Interviewer: Which surface of the target does the binder cover?

Designer: The target is a DUF2007 domain-containing protein from Saprospirales. The binder, a nanobody, covers the edge of a β-strand and the neighboring helices and loops. All structures and effects on binding here are computational predictions, not measurements.

Interviewer: The target sequence is: MEMETIFISVSELKVMTAMHLLKEAGITAHHINKMDSAHANIFGEIQIIVHKEDEDKARVILQEAEII

The starting nanobody is: DVQLVESGGGLVQPGGSLRLSCAASGRTSRIYIMGWFRQAPGKAREFVVAINRNGNTDDAVSLEGRFTISRDNAKNTVYLQINSLRPEDTAVYYCASTPIIVVDRNYYESIFRYWGQGTLVTVSS

This is the structural model for those sequences.
């Protein structure tokens, strides 16, 4: 089962809003703190991951909701 | 998937200008952010500039505003205008893109999923 990152933010509010929208649409999603090699902001950056087959639908939902 | 092809590199004199192009093809609906990175000989690849779907741009502060990104959505193409060229700008310039929604516009290499082959810019008298 393959998961893909679709959304990155330092804002817990925006992450939780995005998670709520994805849940309402029936999309399985998780949020994680991601470490990147030399450039990650360990304490401020949260990623939302979804199953690869849901990636395109999830991205459209979040873009249309204007969470950006 | 998404293919990116850079063009426009070459030899230029210090103080000159150059415009690079990056044409995207394939599943272009998967392009949220397009940007440019560069890699000088013996150095790590570094962020130069990016433009998101909304047209907002961000550039590396260390480049002092000499690098400007623009786009032509009809051609799925972005351009990098490089002004006031300096020898330290000598590098291979890479176009990159990602479908990831990056809210805080902090663009670093590992978030970019698709990469071009690179185009060489040499700044020499």
């Amino acid at each position: 089962m393959e998961m893909e990152t679709i959304f990155i933010s330092v804002s817990e509010l925006k992450v939780m809003t995005a998670m709520h929208l994805l849940k309402e649409a029936g999309i399985t999603a998780h949020h994680i703190n991601k470490m990147d090699s030399a450039h990650a902001n360990i304490f401020g950056e949260i990623q939302i991951i979804v199953h690869k087959e849901d990636e395109d639908k999830a991205r459209v939902i979040l873009q249309e909701a204007e969470i950006i | 998937d998404v293919q990116l092809v850079e063009s426009g590199g070459g030899l230029v004199q210090p103080g000159g200008s150059l415009r690079l192009s990056c044409a995207a093809s394939g599943r272009t609906s998967r392009i949220y952010i397009m940007g440019w990175f560069r890699q000088a000989p013996g150095k790590a690849r570094e962020f130069v500039v990016a433009i998101n779907r909304n047209g907002n741009t961000d550039d590396a502060v260390s480049l002092e505003g000499r690098f400007t990104i623009s786009r032509d959505n009809a051609k799925n193409t972005v351009y990098l205008q490089i002004n006031s060229l300096r020898p330290e700008d000598t590098a291979v310039y890479y176009c990159a893109s990602t479908p990831i929604i990056v809210v805080d516009r902090n663009y670093y290499e590992s978030i970019f999923r698709y990469w071009g082959q690179g185009t060489l810019v040499t700044v020499s008298s």

How do they meet?

Designer: Numbering sequentially along each chain, the binder's CDR3 runs beside the target strand spanning Glu4 to Ser9. Binder Ile101 and Val103 pair with it through backbone hydrogen bonds, while binder Arg30 and Arg113 reach acidic target residues.

Interviewer: What do the mutations I101V and V103F do together?

Designer: That design ranks far lower than the start. Binder Ile101 originally rests against target Phe7, Arg59, Leu62, Gln63 and Ile68, and Val103 against target Phe7, Ser9 and Lys14. Shrinking one and enlarging the other may spoil the fit, but the calculation gives no dependable placement to inspect.

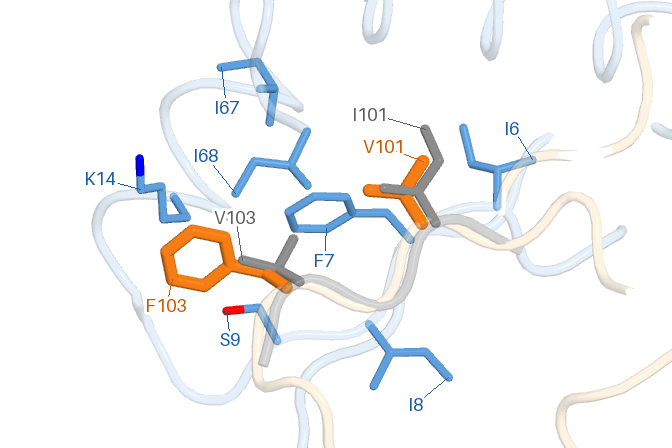
I101V and V103F near target Phe7, Lys14 and Ile68, with old side chains gray, new ones orange and target residues blue. Here and below, any dashes link polar atoms that lie close in one sampled model; the discussion ignores those that don't recur across predictions.

Interviewer: And I101Y with D104V?

Designer: It is predicted to bind far more weakly. Tyrosine adds bulk at 101, and valine lacks the side-chain oxygens of Asp104, which hydrogen-bonds to the backbone of target Val10. The binding mode becomes uncertain, and neither mutation can be singled out.

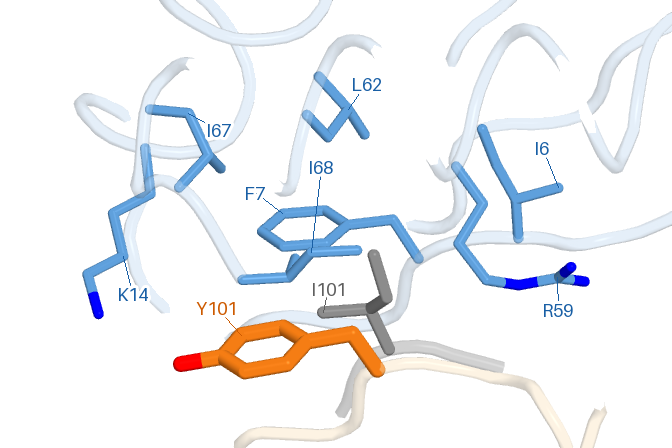
I101Y near target Phe7, Arg59, Leu62 and Ile68.

Interviewer: What about R105G in CDR3?

Designer: It ranks higher and becomes the running best. Arg105 has no consistent target contact, and glycine only grazes target Val10 and Glu45. Nearby, binder Asp104 gains a salt bridge to target Lys14, Val102 meets target Ile8, and Val103 reaches target Ile68, though Ser110 loses its hydrogen bond to target Asp36 and some packing goes. Removing the long side chain may let the loop settle differently.

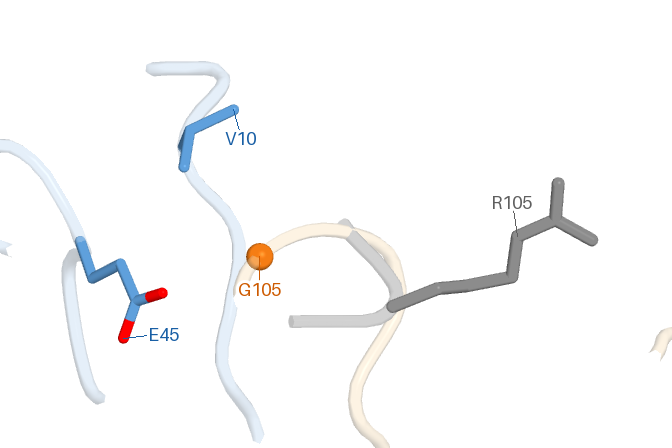
R105G near target Val10 and Glu45, with the old binder laid onto the new pose.

Interviewer: How does P99W fare on that background?

Designer: The calculation strongly disfavors it. Binder Pro99 lies against target Arg59, just before the paired stretch of CDR3. Tryptophan could crowd that spot or remove a useful backbone restraint, but the modelled complex is too uncertain to tell.

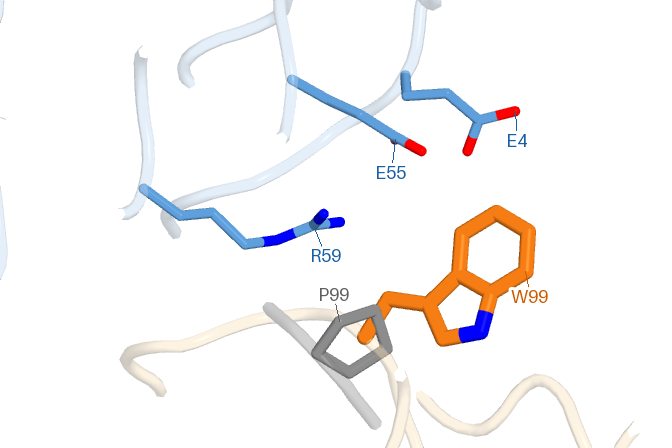
P99W near target Glu4, Glu55 and Arg59.

Interviewer: What happens with I101L and R113Q?

Designer: They rank far below the running best. Leucine moves the branch point at 101, and neutral glutamine cannot replace binder Arg113's salt bridges to target Glu4 and Glu55. Either might matter, and no reliable arrangement emerges.

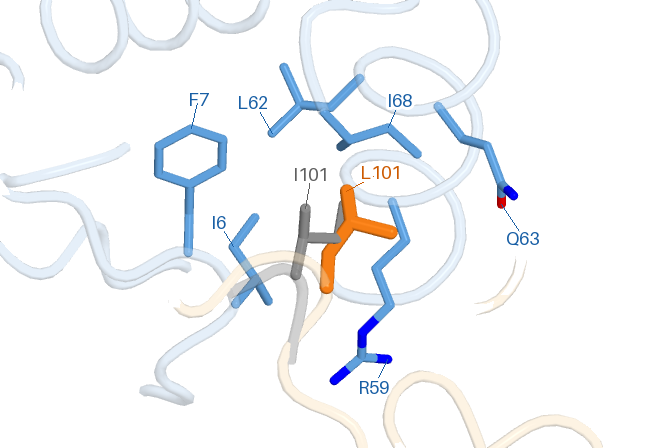
I101L near target Phe7, Leu62, Gln63 and Ile68.

Interviewer: And I33A in CDR1 with R53K in CDR2?

Designer: This design is predicted to bind more tightly, so both mutations carry forward. Binder position 33 makes no lasting target contact before or after, and Lys53 hydrogen-bonds to target Gln63 just as arginine does. The contacts don't explain the gain.

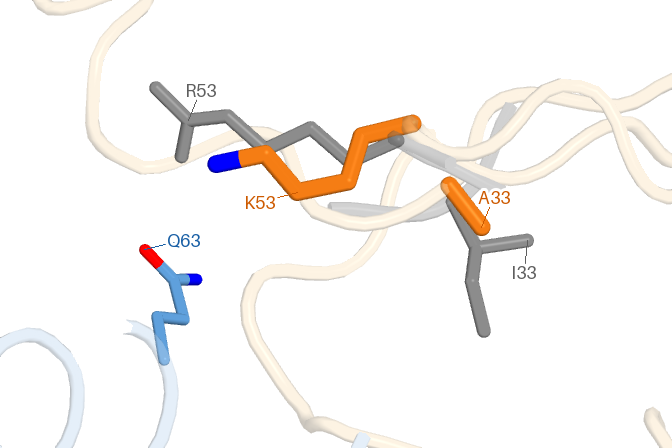
R53K and I33A, shown with target Gln63.

Interviewer: What about I101V with V103A?

Designer: The pair is computed to be unfavorable. Backbone pairing survives, but binder Val101 no longer reaches target Arg59, Leu62 or Gln63, and Ala103 loses target Lys14 and Ile68. Binder Lys53 also lets go of target Gln63. The smaller side chains probably leave the surface underfilled.

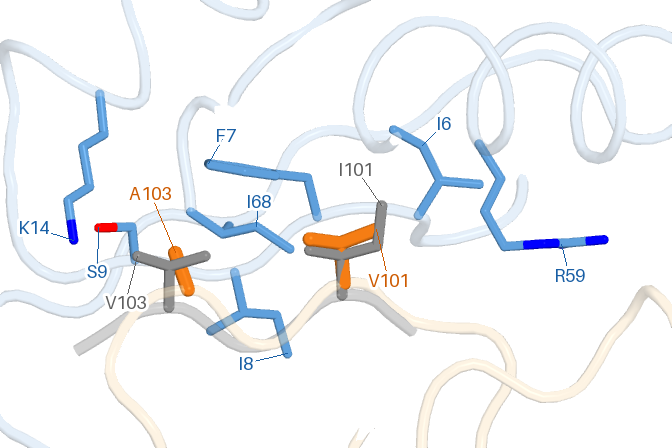
I101V and V103A near target Phe7, Lys14, Arg59 and Ile68.

Interviewer: What does V103F do alone?

Designer: It ranks lower. The ring keeps target Phe7 and Lys14 but trades target Ile68 for Ile67, and binder Asp104 loses its salt bridge to Lys14. Phenylalanine seems too bulky to leave that neighboring pair undisturbed.

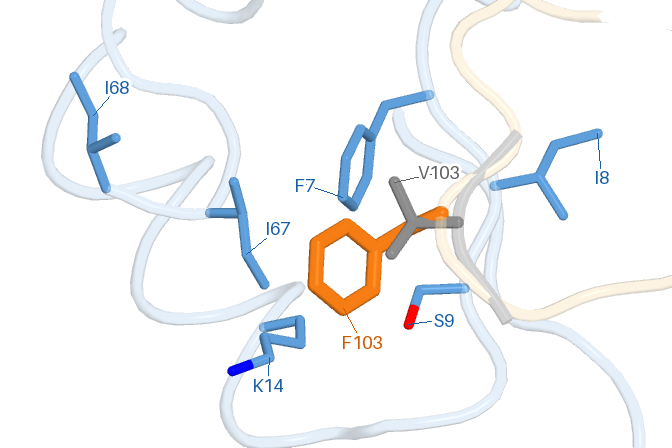
V103F near target Phe7, Lys14, Ile67 and Ile68.

Interviewer: How about Y32F with I101Y?

Designer: Predicted binding is much weaker. Binder Tyr32 brushes target Gln63 and Ile68, whereas Phe32 has no regular contact. Tyr101 keeps the strand pairing and adds hydrogen bonds to target Gln63 and the backbone of Arg59, while binder Lys53 loses its bond to Gln63. Polar bulk may suit this largely hydrophobic site poorly, though the contacts alone don't account for so large a drop.

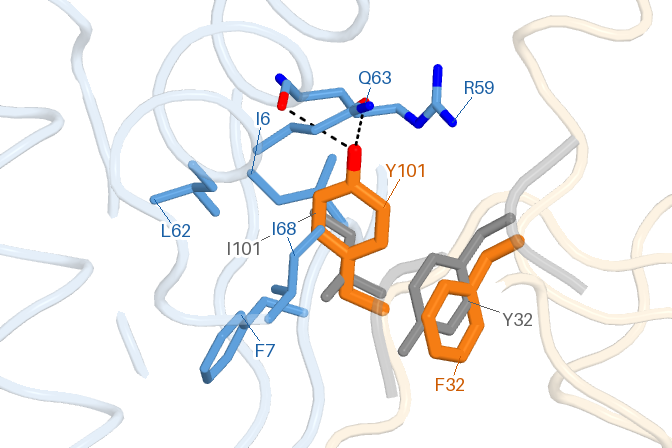
I101Y and Y32F near target Arg59, Leu62, Gln63 and Ile68.

Interviewer: What about R30W in CDR1?

Designer: The calculation disfavors it. Binder Arg30 forms a salt bridge with target Asp56, despite sitting near positively charged target Arg59. Tryptophan touches and hydrogen-bonds to Asp56, but the charge pairing goes, as does binder Ile101's contact with Arg59. Those losses may outweigh the relief from repulsion.

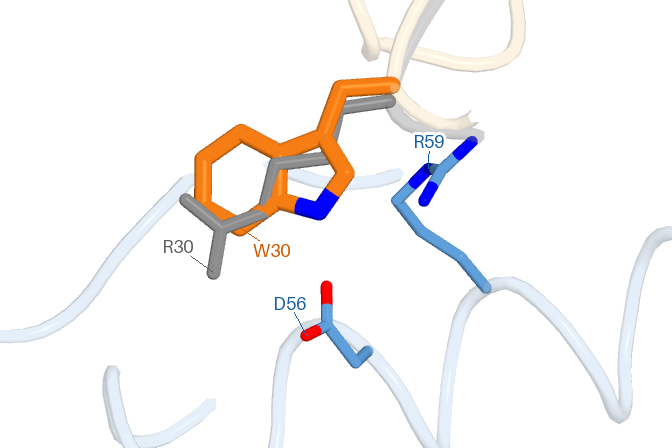
R30W near target Asp56 and Arg59.

Interviewer: And R30Y with Y108H?

Designer: That ranks about level with the running best, which stays. Binder Tyr30 gives up the salt bridge but leans on and hydrogen-bonds to target Glu55. Binder His108 keeps tyrosine's hydrogen bond to target Glu45 without its packing against Ile42 and Glu45. Arginine therefore looks replaceable at 30, although the mutations could offset each other.

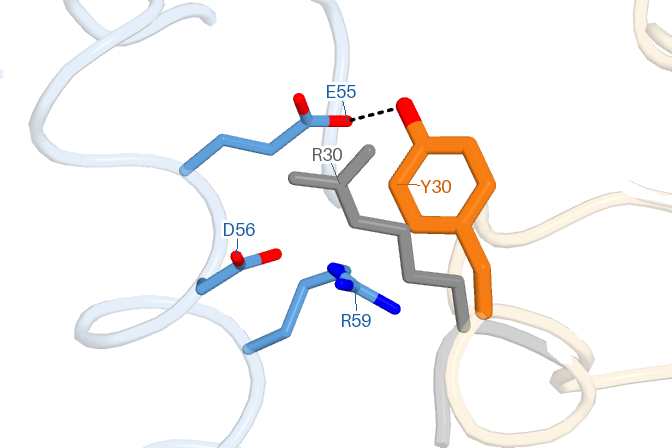
R30Y near target Glu55, Asp56 and Arg59.

Interviewer: What comes of V103I?

Designer: Predicted binding is essentially unchanged, so valine stays. Isoleucine keeps target Phe7, Lys14 and Ile68, and backbone hydrogen bonds appear from it to target Ser9 and from binder Asp104 to target Val10. Both side chains are β-branched and suit a strand, which may explain the tolerance.

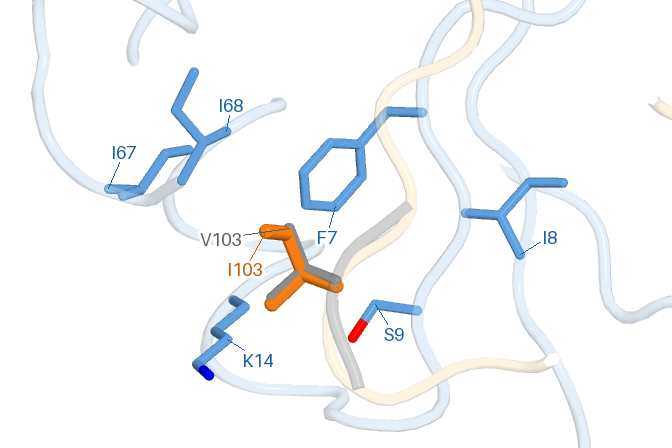
V103I near target Phe7, Ser9, Lys14 and Ile68.

Interviewer: What about Y108N with R113L?

Designer: They are computed to be highly unfavorable. Binder Asn108 loses tyrosine's hold on target Ile42 and Glu45, and Leu113 loses the salt bridges to target Glu4 and Glu55. Neither finds a stable partner, so both losses may contribute.

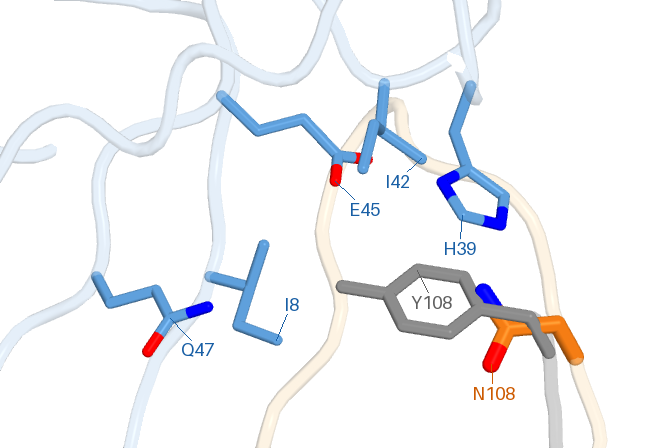
Y108N near target Ile42, Glu45 and Gln47.

Interviewer: And I100A?

Designer: It ranks far lower. Binder Ile100 spans the target strand from Thr5 to Ile8, while alanine reaches only Thr5 and Ile6. Binder Ile101 also loses target Leu62, and Lys53 its bond to target Gln63. This hydrophobic side chain apparently helps seat its neighbors too.

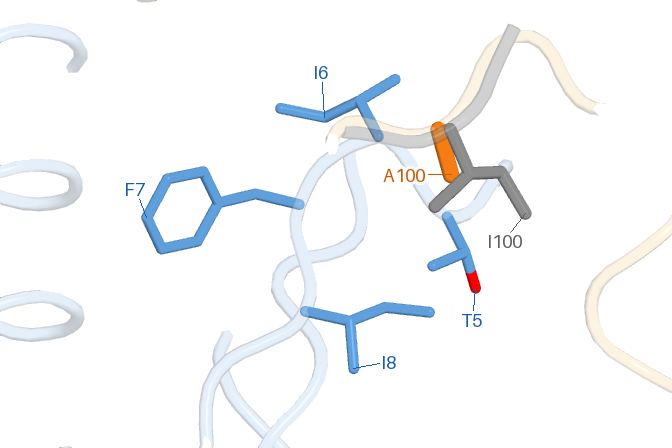
I100A beside target Thr5, Ile6, Phe7 and Ile8.

Interviewer: How does V103F fare with Y108S?

Designer: The design is predicted to bind much more weakly. Binder Phe103 keeps valine's contacts and adds target Ser9, but Asp104 again loses target Lys14. Binder Ser108 no longer holds target Ile42 or Glu45. The drop exceeds that of V103F alone, suggesting that Tyr108 contributes.

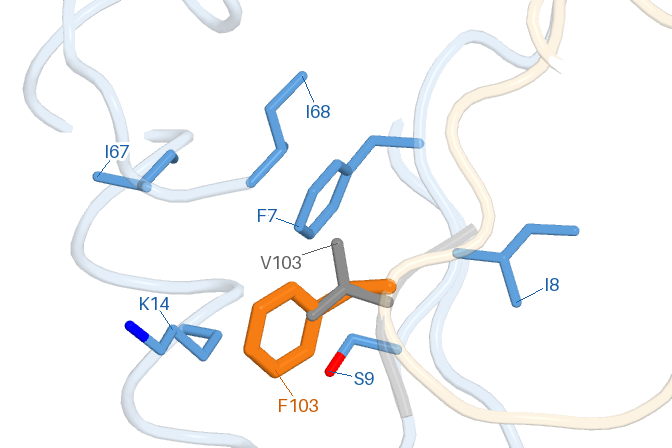
V103F near target Phe7, Ser9, Lys14 and Ile68.

Interviewer: What about G105A with S110G?

Designer: The calculation favors them, making a new running best. Binder Gly105 has no persistent contact here, while alanine skims target Ile8, Ser9 and Val10. Gly110 gives up serine's faint touch on target His39, and binder Lys53 now also rests against target Gln63. A shift in loop flexibility might help, but these small changes don't reveal which mutation matters.

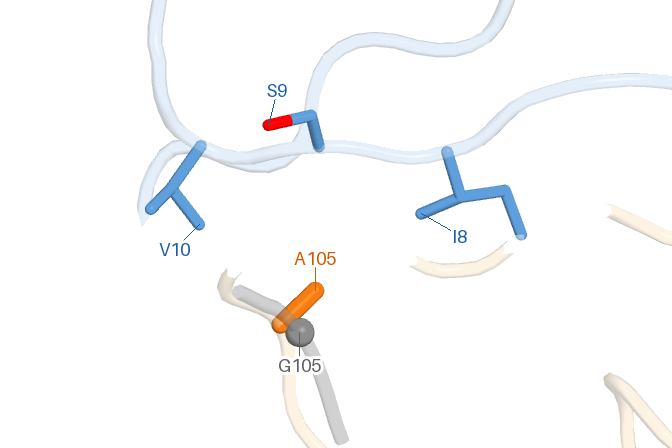
G105A near target Ile8, Ser9 and Val10.

Interviewer: And I101N with R113Q?

Designer: They rank far below that design. Asparagine puts a polar amide where binder Ile101 meets target Phe7, Leu62 and Ile68, and glutamine removes the charge facing target Glu4 and Glu55. Both are plausible costs, but the binder's position cannot be predicted with confidence.

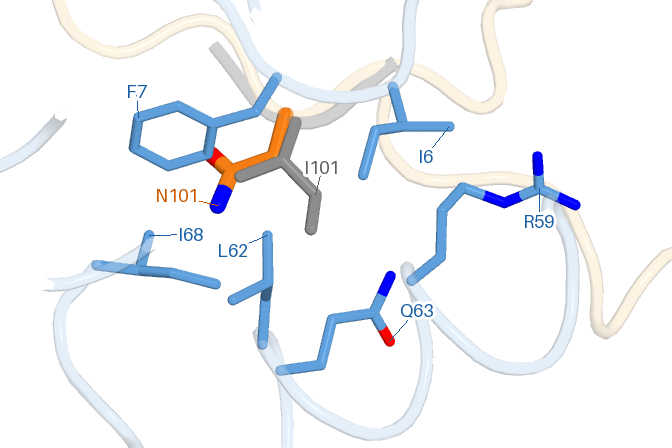
I101N near target Phe7, Leu62 and Ile68, with the variant laid onto the earlier design's pose.

Interviewer: What about I101G with V103F?

Designer: That is strongly disfavored by the calculation. Binder Gly101 keeps the backbone bonds to target Ile6 and Ile8 but loses all side-chain packing. Phe103 swaps target Ile68 for Ser11, Asp104's salt bridge disappears, and binder Pro99 leaves target Arg59. Strand pairing alone seems insufficient.

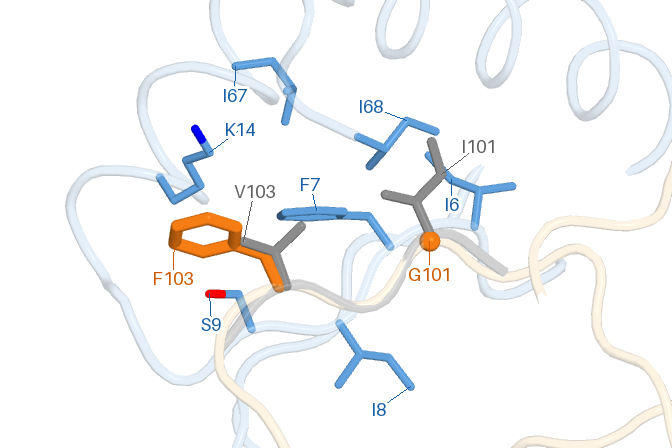
V103F and I101G near target Ile6, Phe7, Ile8 and Lys14.

Interviewer: Which design is best overall?

Designer: The one carrying I33A, R53K, R105A and S110G relative to the start. It is predicted to bind far more tightly, with a confidently modelled interface.

Its sequence is: DVQLVESGGGLVQPGGSLRLSCAASGRTSRIYAMGWFRQAPGKAREFVVAINKNGNTDDAVSLEGRFTISRDNAKNTVYLQINSLRPEDTAVYYCASTPIIVVDANYYEGIFRYWGQGTLVTVSS

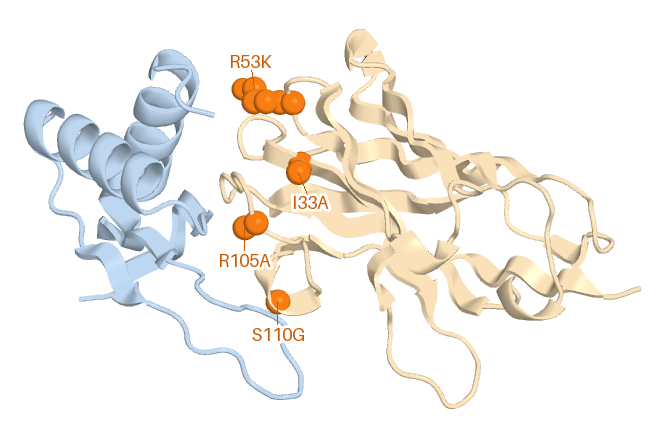
The final complex, with the target pale blue, the binder pale orange and side chains that differ from the start as orange spheres.

Interviewer: So what does this target want from a binder?

Designer: The predictions favor a CDR3 that pairs with the backbone of target Ile6 and Ile8 and covers the surface around Phe7 with well-fitted hydrophobic side chains. That means isoleucine at binder 100 and 101, and valine or isoleucine at 103. Every design replacing Ile101 ranks lower, though each also carries another mutation.

Around that core, they favor Asp104 facing target Lys14, tyrosine or perhaps histidine at 108 reaching target Glu45, and Arg113 facing target Glu4 and Glu55, although 113 never changes alone. Proline suits 99, a small residue suits 105, and 30 accepts arginine or possibly tyrosine. They disfavor tryptophan at 30 or 99, phenylalanine at 103, and trimming the hydrophobic core. The predicted gains come from mutations around that core that leave its side chains in place.